# An antibody Fv against a bacterial cupin domain protein

The target, a bacterial cupin domain protein: MHECQDGNWLDVQGLGERLPKELFETICKGSKGFRLERIVSEGQASPEGFWYEQEQAEWVMIVQGEAGLLFADADQERVMRAGDYVYIEPCRRHRVTWTSPTEKTIWLAIFFDT

The starting Fv, numbered sequentially along each chain: VH: EVQLVESGGGLVQPGRSLKLSCLASGSDFDRLSFKWIRQAPGKGLEWVASILAKAGKTYYADTVKGRFTISRDNARNTLYLQMTSLRSEDTALYYCAAGDISDPYAAIEFWGPGTVVTVSS VL: EIVLTQSPTTMAASPGEKVTLNCLASSSIPMLTWYQQKSGASPKLWIYGDDILASGVPNRFSGSGSGTSYSLAISSMEAEDVATYYCLHGTFSSKPTFGAGTKLELK

Here is the predicted structure of the unmutated complex.
């Protein structure tokens, strides 16, 4: 079963001037566990010491804004800007160290099985 | 709809071993991440062990590490908990619980009715 | 290790009363989940993603909070709401942690 929406990835008109919590929206969902998410951040980051370890592969791009992404197996965070994308292997521990506090950061994330 | 049914509980003496099973039906077993969660009589919920759907990586609560082993047999749609060196503190209702790996919230949505383990002299 | 402290341990409410149950994390967490467990039954997923009601949960329930402080609220207590409510964190990790529970009783 497919559930997919048309729209504008950059549309933040309904979110107000400040975003108190990250917004997660499923934009497209496939029958085999595929999903496409739109994520909007404004200063939110992974809690200190917390590492995400998800079982699906993730491909993620910053469409607008800036963020820091840190892998547990890396020495330094990767700074991501608009147009930057990264592949996160299944079960690879990672965290978002910061997102811009002065503009909305818009992420495009694809989750899928390998 | 996913259904989970535990079995293998019983009355055992301290220091003995027991193996619990959980049969899953109603969904693709390979897409489920499983946990054992226990509840001592009159007490709260306590996470015991987890096993991931991909790679089969396992995790244990400190209270059971080294004594319990979680495993899965994807061909038989069955999750296991091998318990050794049982103590009276392990007396509880043991739940098999699961979530779909594609759930964006990673919720533990599916629960069995549980199987009772009593460790008593 | 993050500890979840639920308060109060036990609460009684009359029909129609507003109820608020609290869950405090020892350090910031990205998300909190709530379970309802009635006597003799398995836990049921109740609220996830901080504030999203699971299927079949009455609209009188709501979730709120962020960081370290989270709440489950019932706008108007009903007899069927008698249960123990557990908070949980760590659904994105393989080592989830439950709070000790709040037992909600009818006054």
């Amino acid at each position: 079963m497919h559930e997919c929406q048309d729209g504008n990835w950059l549309d933040v008109q309904g979110l107000g001037e400040r975003l108190p919590k990250e917004l997660f929206e499923t934009i497209c969902k496939g029958s085999k566990g595929f999903r496409l998410e739109r994520i909007v951040s404004e200063g939110q980051a992974s809690p200190e010491g917390f590492w995400y370890e998800q079982e699906q592969a993730e491909w993620v791009m910053i469409v607008q804004g800036e963020a820091g992404l840190l892998f547990a197996d890396a020495d330094q965070e990767r700074v991501m800007r608009a147009g930057d994308y990264v592949y996160i292997e299944p079960c690879r521990r990672h965290r978002v160290t910061w997102t811009s506090p002065t503009e909305k950061t818009i992420w495009l994330a694809i989750f899928f099985d390998t | 709809e996913v259904q989970l049914v535990e079995s293998g509980g019983g009355l055992v003496q301290p220091g003995r071993s027991l193996k619990l099973s959980c049969l899953a039906s109603g969904s693709d077993f390979d897409r489920l991440s499983f946990k054992w969660i226990r509840q001592a009589p009159g007490k709260g919920l306590e996470w015991v062990a987890s096993i991931l759907a991909k790679a089969g990586k396992t995790y244990y609560a400190d209270t059971v590490k080294g004594r319990f082993t979680i495993s899965r047999d994807n061909a038989r749609n069955t999750l296991y908990l091998q318990m050794t060196s049982l103590r009276s503190e392990d007396t509880a209702l043991y739940y098999c619980a699961a979530g779909d790996i594609s759930d964006p919230y990673a919720a533990i949505e599916f629960w069995g009715p549980g199987t009772v383990v009593t460790v008593s002299s | 290790e993050i500890v979840l402290t639920q308060s109060p341990t036990t609460m009684a409410a009359s029909p129609g009363e507003k109820v608020t149950l609290n869950c405090l994390a020892s350090s910031s967490i990205p998300m909190l989940t709530w379970y309802q467990q009635k006597s003799g039954a398995s836990p049921k997923l109740w609220i996830y993603g901080d504030d999203i009601l699971a299927s079949g949960v009455p609209n009188r329930f709501s979730g709120s909070g962020s960081g370290t402080s989270y709440s489950l609220a019932i706008s108007s207590m009903e007899a069927e709401d008698v249960a123990t409510y557990y908070c949980l964190h760590g659904t994105f990790s393989s080592k989830p942690t439950f709070g000790a529970g709040t037992k909600l009783e009818l006054k």

Every structure and change in binding we discuss is predicted, not measured.

## The heavy-chain loops

We begin with heavy-chain Lys57→Arg and Ser102→Asn, and the predicted consequence for complex formation is a loss. In CDR-H2, arginine keeps the salt bridge to the target's Glu53. In CDR-H3, asparagine keeps the backbone hydrogen bond to the target's Arg35 and adds bonds to Arg35 and Gln56. The contacts don't explain the loss, and the starting design remains our template, the best so far.

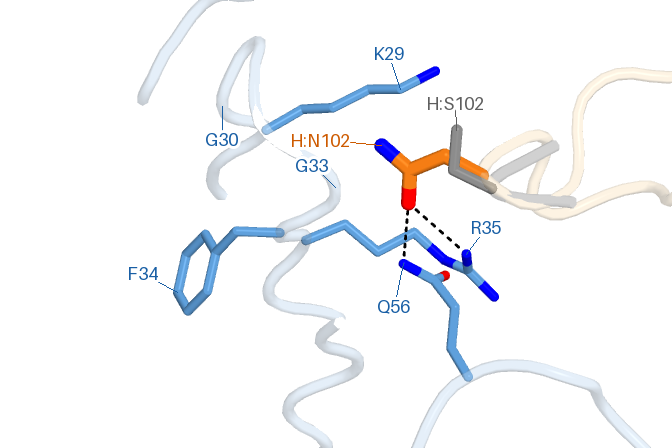
Heavy-chain Ser102→Asn near the target's Gly33, Arg35 and Gln56, with the old side chain gray, the new one orange and the target blue. Here and below, any dashes link polar atoms that lie close in one sampled model; only those that persist from model to model count as bonds in the text.

Next we pair heavy-chain Ser102→Leu with light-chain Ile29→Asn. The computed outcome is a steep decline. Ser102 lies against the target's Gly33 and Ile29 only grazes its Pro47, but the mutant cannot be placed reliably on the target. Leucine may crowd the site, or asparagine may unsettle CDR-L1.

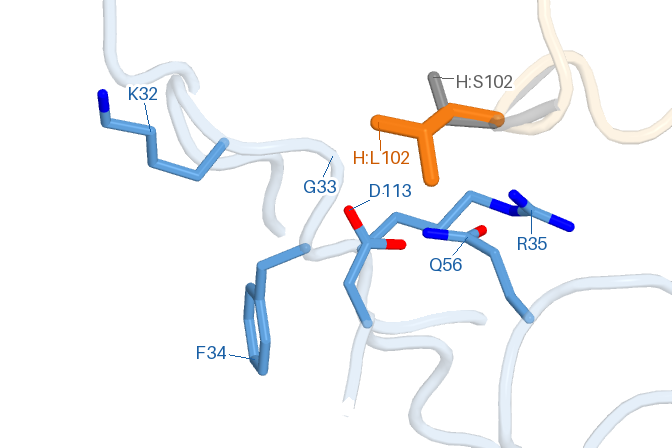
Heavy-chain Ser102→Leu, overlaid on the template's pose, near the target's Gly33, Arg35 and Gln56.

The heavy-chain Leu52→Phe mutant is predicted to bind more avidly than the template. In CDR-H2, leucine rests only on the target's Glu55, while the ring also covers Glu53 and Cys91, probably filling spare room. Elsewhere, heavy-chain Arg31 bonds to the backbone of the target's Lys32, and light-chain Ser93 meets its Phe50. This becomes the template.

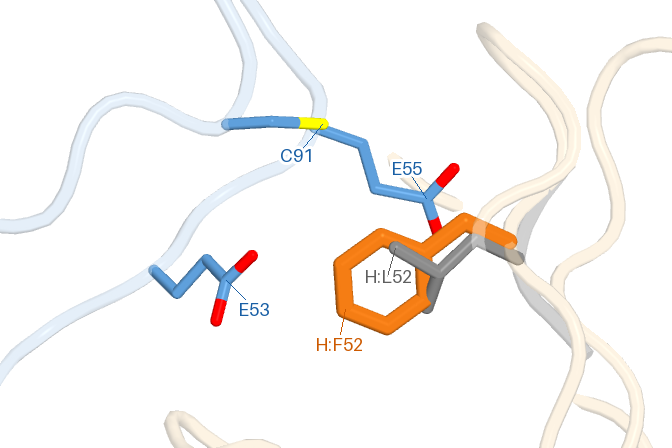
Heavy-chain Leu52→Phe beside the target's Glu53, Glu55 and Cys91.

Should heavy-chain Pro104→Glu be adopted, we expect the target to be held about equally tightly. Like proline, glutamate leans on the target's Arg35, and it adds a hydrogen bond to Thr26 and a salt bridge to Lys29. But it also approaches the negative Glu37, which may cancel those gains. We keep proline.

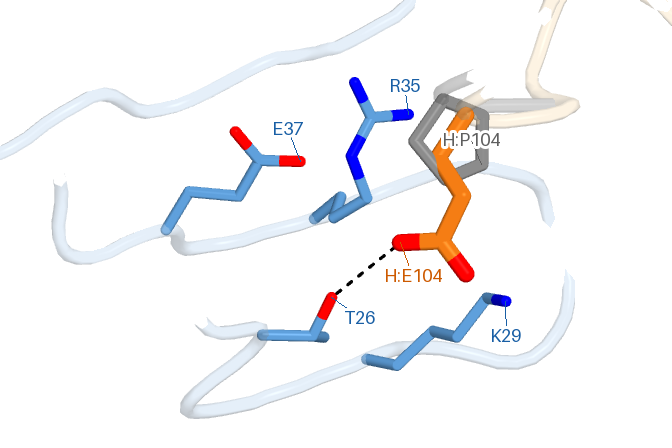
Heavy-chain Pro104→Glu among the target's Thr26, Lys29, Arg35 and Glu37.

## The light chain and the target's aromatic patch

Now take heavy-chain Ser102→Gly with light-chain Pro30→Tyr: the predicted consequence is a gain. Glycine gives up the contact with the target's Gly33 but keeps the bond to Arg35, which needs only backbone. In CDR-L1, tyrosine covers the target's Pro47, Phe50 and Tyr52 as proline does, and adds a hydrogen bond to Tyr52.

Light-chain Met31 now reaches the target's Phe24, and light-chain Asp51 pairs with its Lys21, while the recently gained Arg31 and Ser93 contacts disappear. We can't divide the credit, and both edits enter the template.

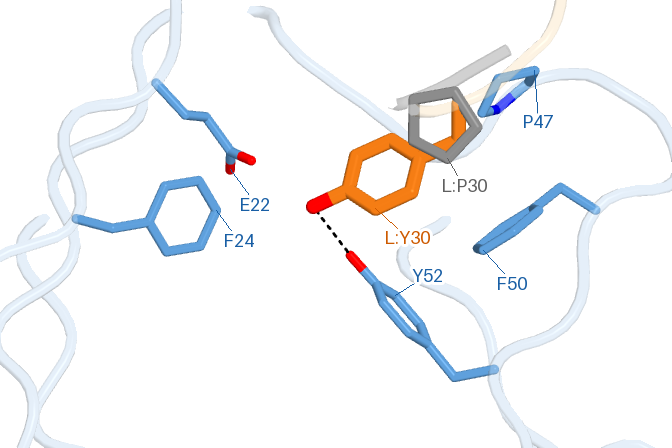
Light-chain Pro30→Tyr beside the target's Pro47, Phe50 and Tyr52.

We turn to CDR-L3 and light-chain Ser94→Thr. The modelled outcome for binding is a decline. Serine just brushes the target's Glu53, whereas threonine presses against it. An extra methyl beside a carboxylate may be unwelcome, though the contacts give no firm answer.

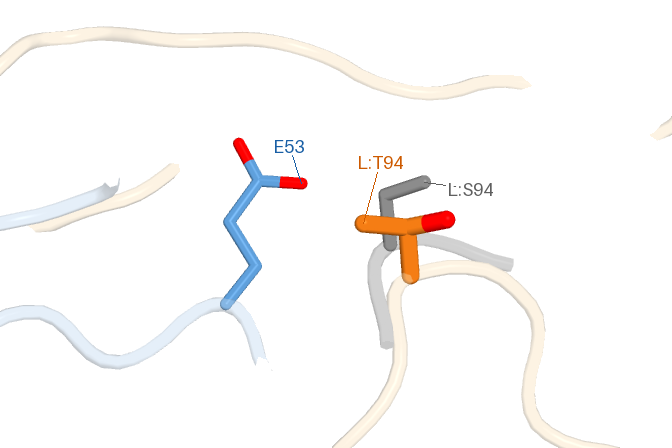
Light-chain Ser94→Thr next to the target's Glu53.

## Around the target's Glu55 and Asp113

The heavy-chain Ile101→Val mutant is expected to bind less avidly than the template. Isoleucine in CDR-H3 spans the target's Glu55 and Gln56, and valine, a carbon shorter, reaches only Glu55. Heavy-chain Tyr59 settles against the target's Glu53, apparently without making up the difference.

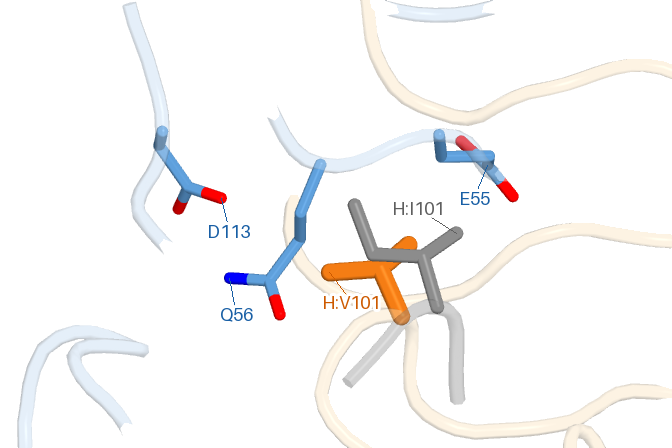
Heavy-chain Ile101→Val near the target's Glu55 and Gln56.

Should heavy-chain Arg31→Tyr be adopted, the target is predicted to be held more weakly. This CDR-H1 arginine forms a salt bridge with the target's Asp113, while tyrosine lies against Lys32 instead. Packing seems a poor trade for that charge pair.

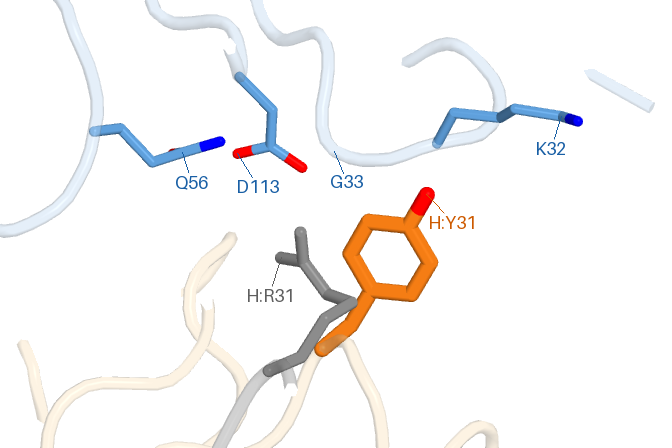
Heavy-chain Arg31→Tyr near the target's Lys32 and Asp113.

## CDR-L3 and the target's Phe50

For light-chain Phe92→Gly, the computed consequence is a large loss. The backbone hydrogen bond with the target's Glu53 survives, but the packing on its Phe50 and Tyr52 goes with the ring. Heavy-chain Ile101 also leaves the target's Gln56, and light-chain Tyr30 replaces Met31 against its Phe24. So the ring may brace its neighbours as well as cover the aromatic patch.

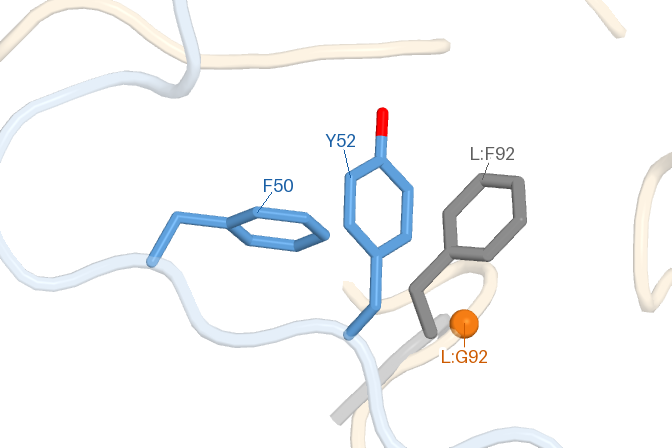
Light-chain Phe92→Gly beside the target's Phe50 and Tyr52.

## From the target's Cys91 to its Glu37

Here we combine heavy-chain Lys54→Tyr and Pro104→Arg. The predicted outcome is a large improvement. In CDR-H2, tyrosine keeps the backbone bond to the target's Glu55 and lays its ring against Glu55, Pro90 and Cys91. Arginine trades proline's packing on the target's Arg35 for packing on Phe24 and a salt bridge to Glu37, despite the positive Arg35 close by. Either edit could be responsible, and both join the template.

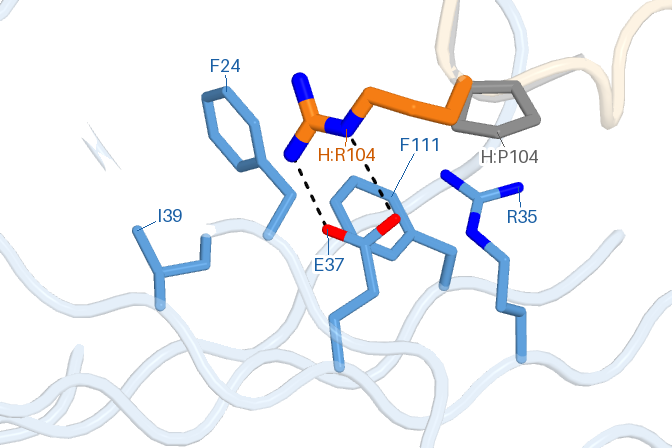
Heavy-chain Pro104→Arg among the target's Phe24, Arg35 and Glu37.

The mutant with heavy-chain Gly102→Tyr and light-chain Tyr30→Phe is predicted to bind less avidly than this template. Phe30 keeps its packing and adds the target's Phe24, but has no hydroxyl to bond with Tyr52. Tyr102 spreads over the target's Lys32, Gly33, Gln56 and Asp113, and both it and heavy-chain Tyr54 hydrogen-bond to Asp113.

Meanwhile, heavy-chain Arg31 loses its salt bridge, and heavy-chain Ser33 and the Tyr54 ring let go of the target's Glu55. The new contacts may simply displace better ones.

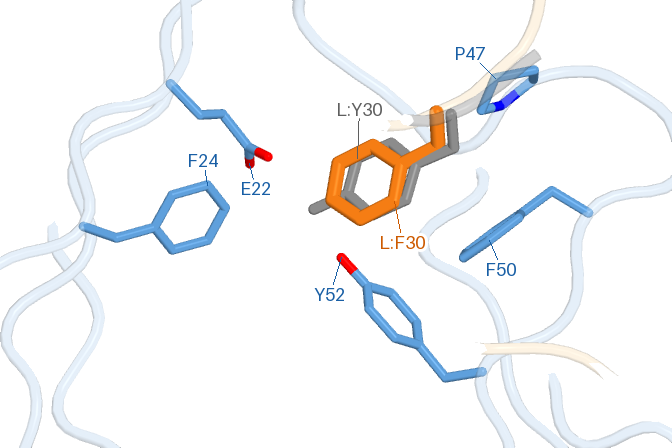
Light-chain Tyr30→Phe near the target's Phe24, Pro47, Phe50 and Tyr52.

Should heavy-chain Arg104→Met and light-chain Ser94→Glu be adopted, we expect the target to be held far more weakly. Methionine touches the target's Phe24, Arg35 and Glu37 but cannot form the salt bridge. Glu94 finds no stable partner, and may be repelled by the target's Glu53, which serine grazes. Both could hurt, despite a new bond from light-chain Tyr30 to the target's Glu22.

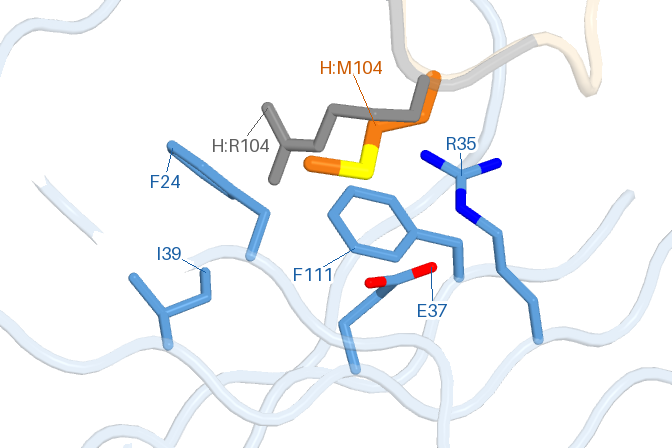
Heavy-chain Arg104→Met among the target's Phe24, Arg35 and Glu37.

## CDR-L3 and CDR-H2 around the target's Glu53

With light-chain Phe92→His, the predicted consequence is no real difference. Histidine stays on the target's Phe50, though the Tyr52 contact and the backbone bond to Glu53 drop out. Recalling glycine, we can infer that a flat ring supplies much of what is needed. Phenylalanine stays.

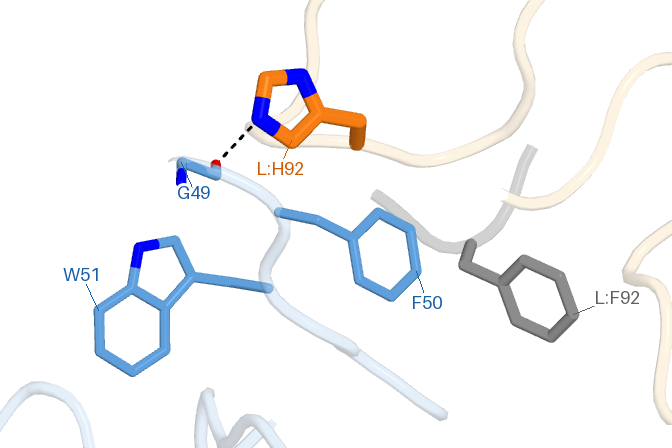
Light-chain Phe92→His, with the template overlaid on the new pose, near the target's Gly49, Phe50 and Trp51.

We next make heavy-chain Tyr54→Arg and Lys57→Ile. The modelled outcome is essentially no change. Arg54 keeps the backbone bond to the target's Glu55 but swaps the ring's packing for a salt bridge to Asp113. Ile57 still touches the target's Cys91 but forfeits the salt bridge to Glu53, and heavy-chain Ser33 loses its bond to Glu55. Gains and losses may balance, and the template stands.

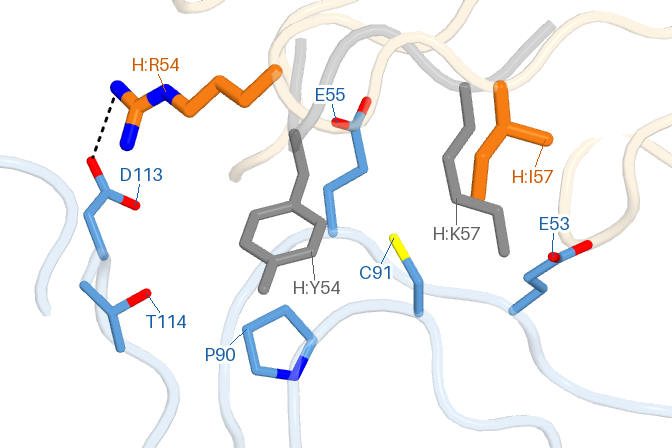
Heavy-chain Tyr54→Arg and Lys57→Ile near the target's Glu53, Glu55, Pro90, Cys91 and Asp113.

The mutant with heavy-chain Lys57→Arg and Asp103→Gly is expected to bind far less avidly than the template. Lys57 pairs with the target's Glu53 and Asp103 only skims its Arg35, but no trustworthy pose emerges for the mutant, so we have no contacts to compare. A second consecutive glycine might loosen CDR-H3, although Arg57 also appears in an earlier loss.

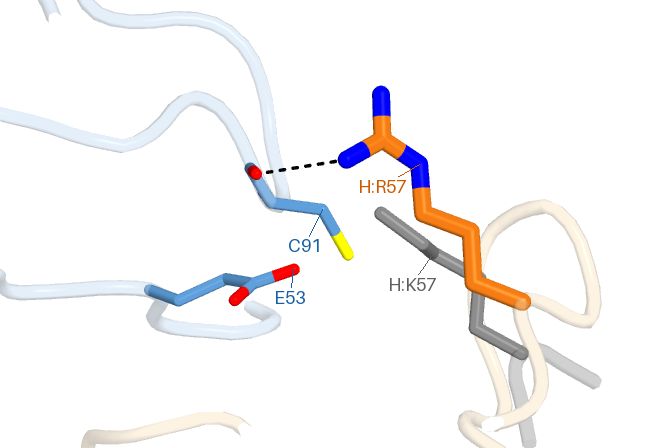
Heavy-chain Lys57→Arg near the target's Glu53 and Cys91.

Should heavy-chain Tyr54→Arg and light-chain Phe92→His be adopted together, the target is predicted to be held about equally tightly. Arg54 again pairs with the target's Asp113, and this time His92 retains phenylalanine's contacts with Phe50, Tyr52 and Glu53. Heavy-chain Ser33 and Ile101 lose the target's Glu55 and Gln56, respectively. Both edits seem tolerated, and neither is carried forward.

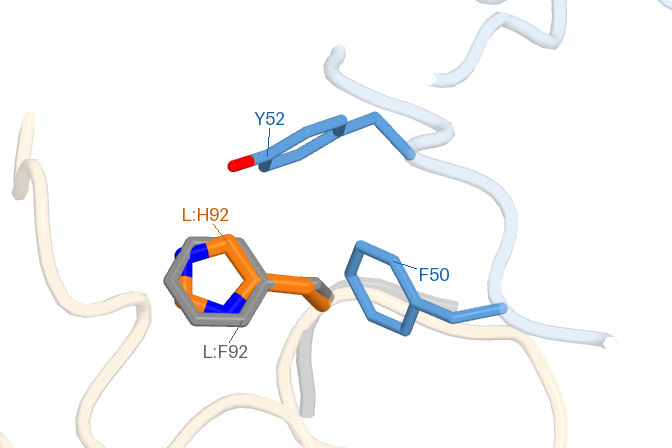
Light-chain Phe92→His beside the target's Phe50 and Tyr52.

## The whole interface

Our best design carries heavy-chain Leu52→Phe, Lys54→Tyr, Ser102→Gly and Pro104→Arg, plus light-chain Pro30→Tyr. Its modelled interface is confident, and it is predicted to bind far better than the start.

Its sequence: VH: EVQLVESGGGLVQPGRSLKLSCLASGSDFDRLSFKWIRQAPGKGLEWVASIFAYAGKTYYADTVKGRFTISRDNARNTLYLQMTSLRSEDTALYYCAAGDIGDRYAAIEFWGPGTVVTVSS VL: EIVLTQSPTTMAASPGEKVTLNCLASSSIYMLTWYQQKSGASPKLWIYGDDILASGVPNRFSGSGSGTSYSLAISSMEAEDVATYYCLHGTFSSKPTFGAGTKLELK

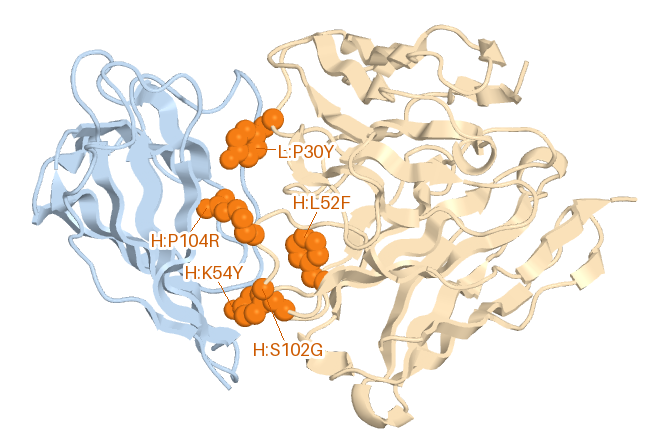
The final complex, with the target pale blue, the binder pale orange and the side chains changed from the start as orange spheres.

So what does this target want? The predictions favor rings at light-chain 30 and 92 over its Pro47, Phe50 and Tyr52: tyrosine at the first, phenylalanine or histidine at the second. Around its Glu55, they favor heavy-chain Phe52 and Ile101, with hydrogen bonds from Ser33 and the CDR-H2 backbone. Heavy-chain 54 can take tyrosine for packing or arginine for charge.

They also favor complementary charges: heavy-chain Arg31 for the target's Asp113, heavy-chain Arg104 for its Glu37, and light-chain Asp50 and Asp51 for its Lys21. Heavy-chain Lys57 pairs with the target's Glu53 but seems replaceable. Remember that the evidence for light-chain 30 and heavy-chain 57, 102 and the arginine at 104 comes from paired edits.

The predictions argue against stripping the ring from light-chain 92, shortening heavy-chain 101 or removing the charge at heavy-chain 31. More tentatively, they warn against arginine at heavy-chain 57 and glycine at 103. And they favor staying small at heavy-chain 102 and light-chain 94, where extra contacts come with no predicted gain.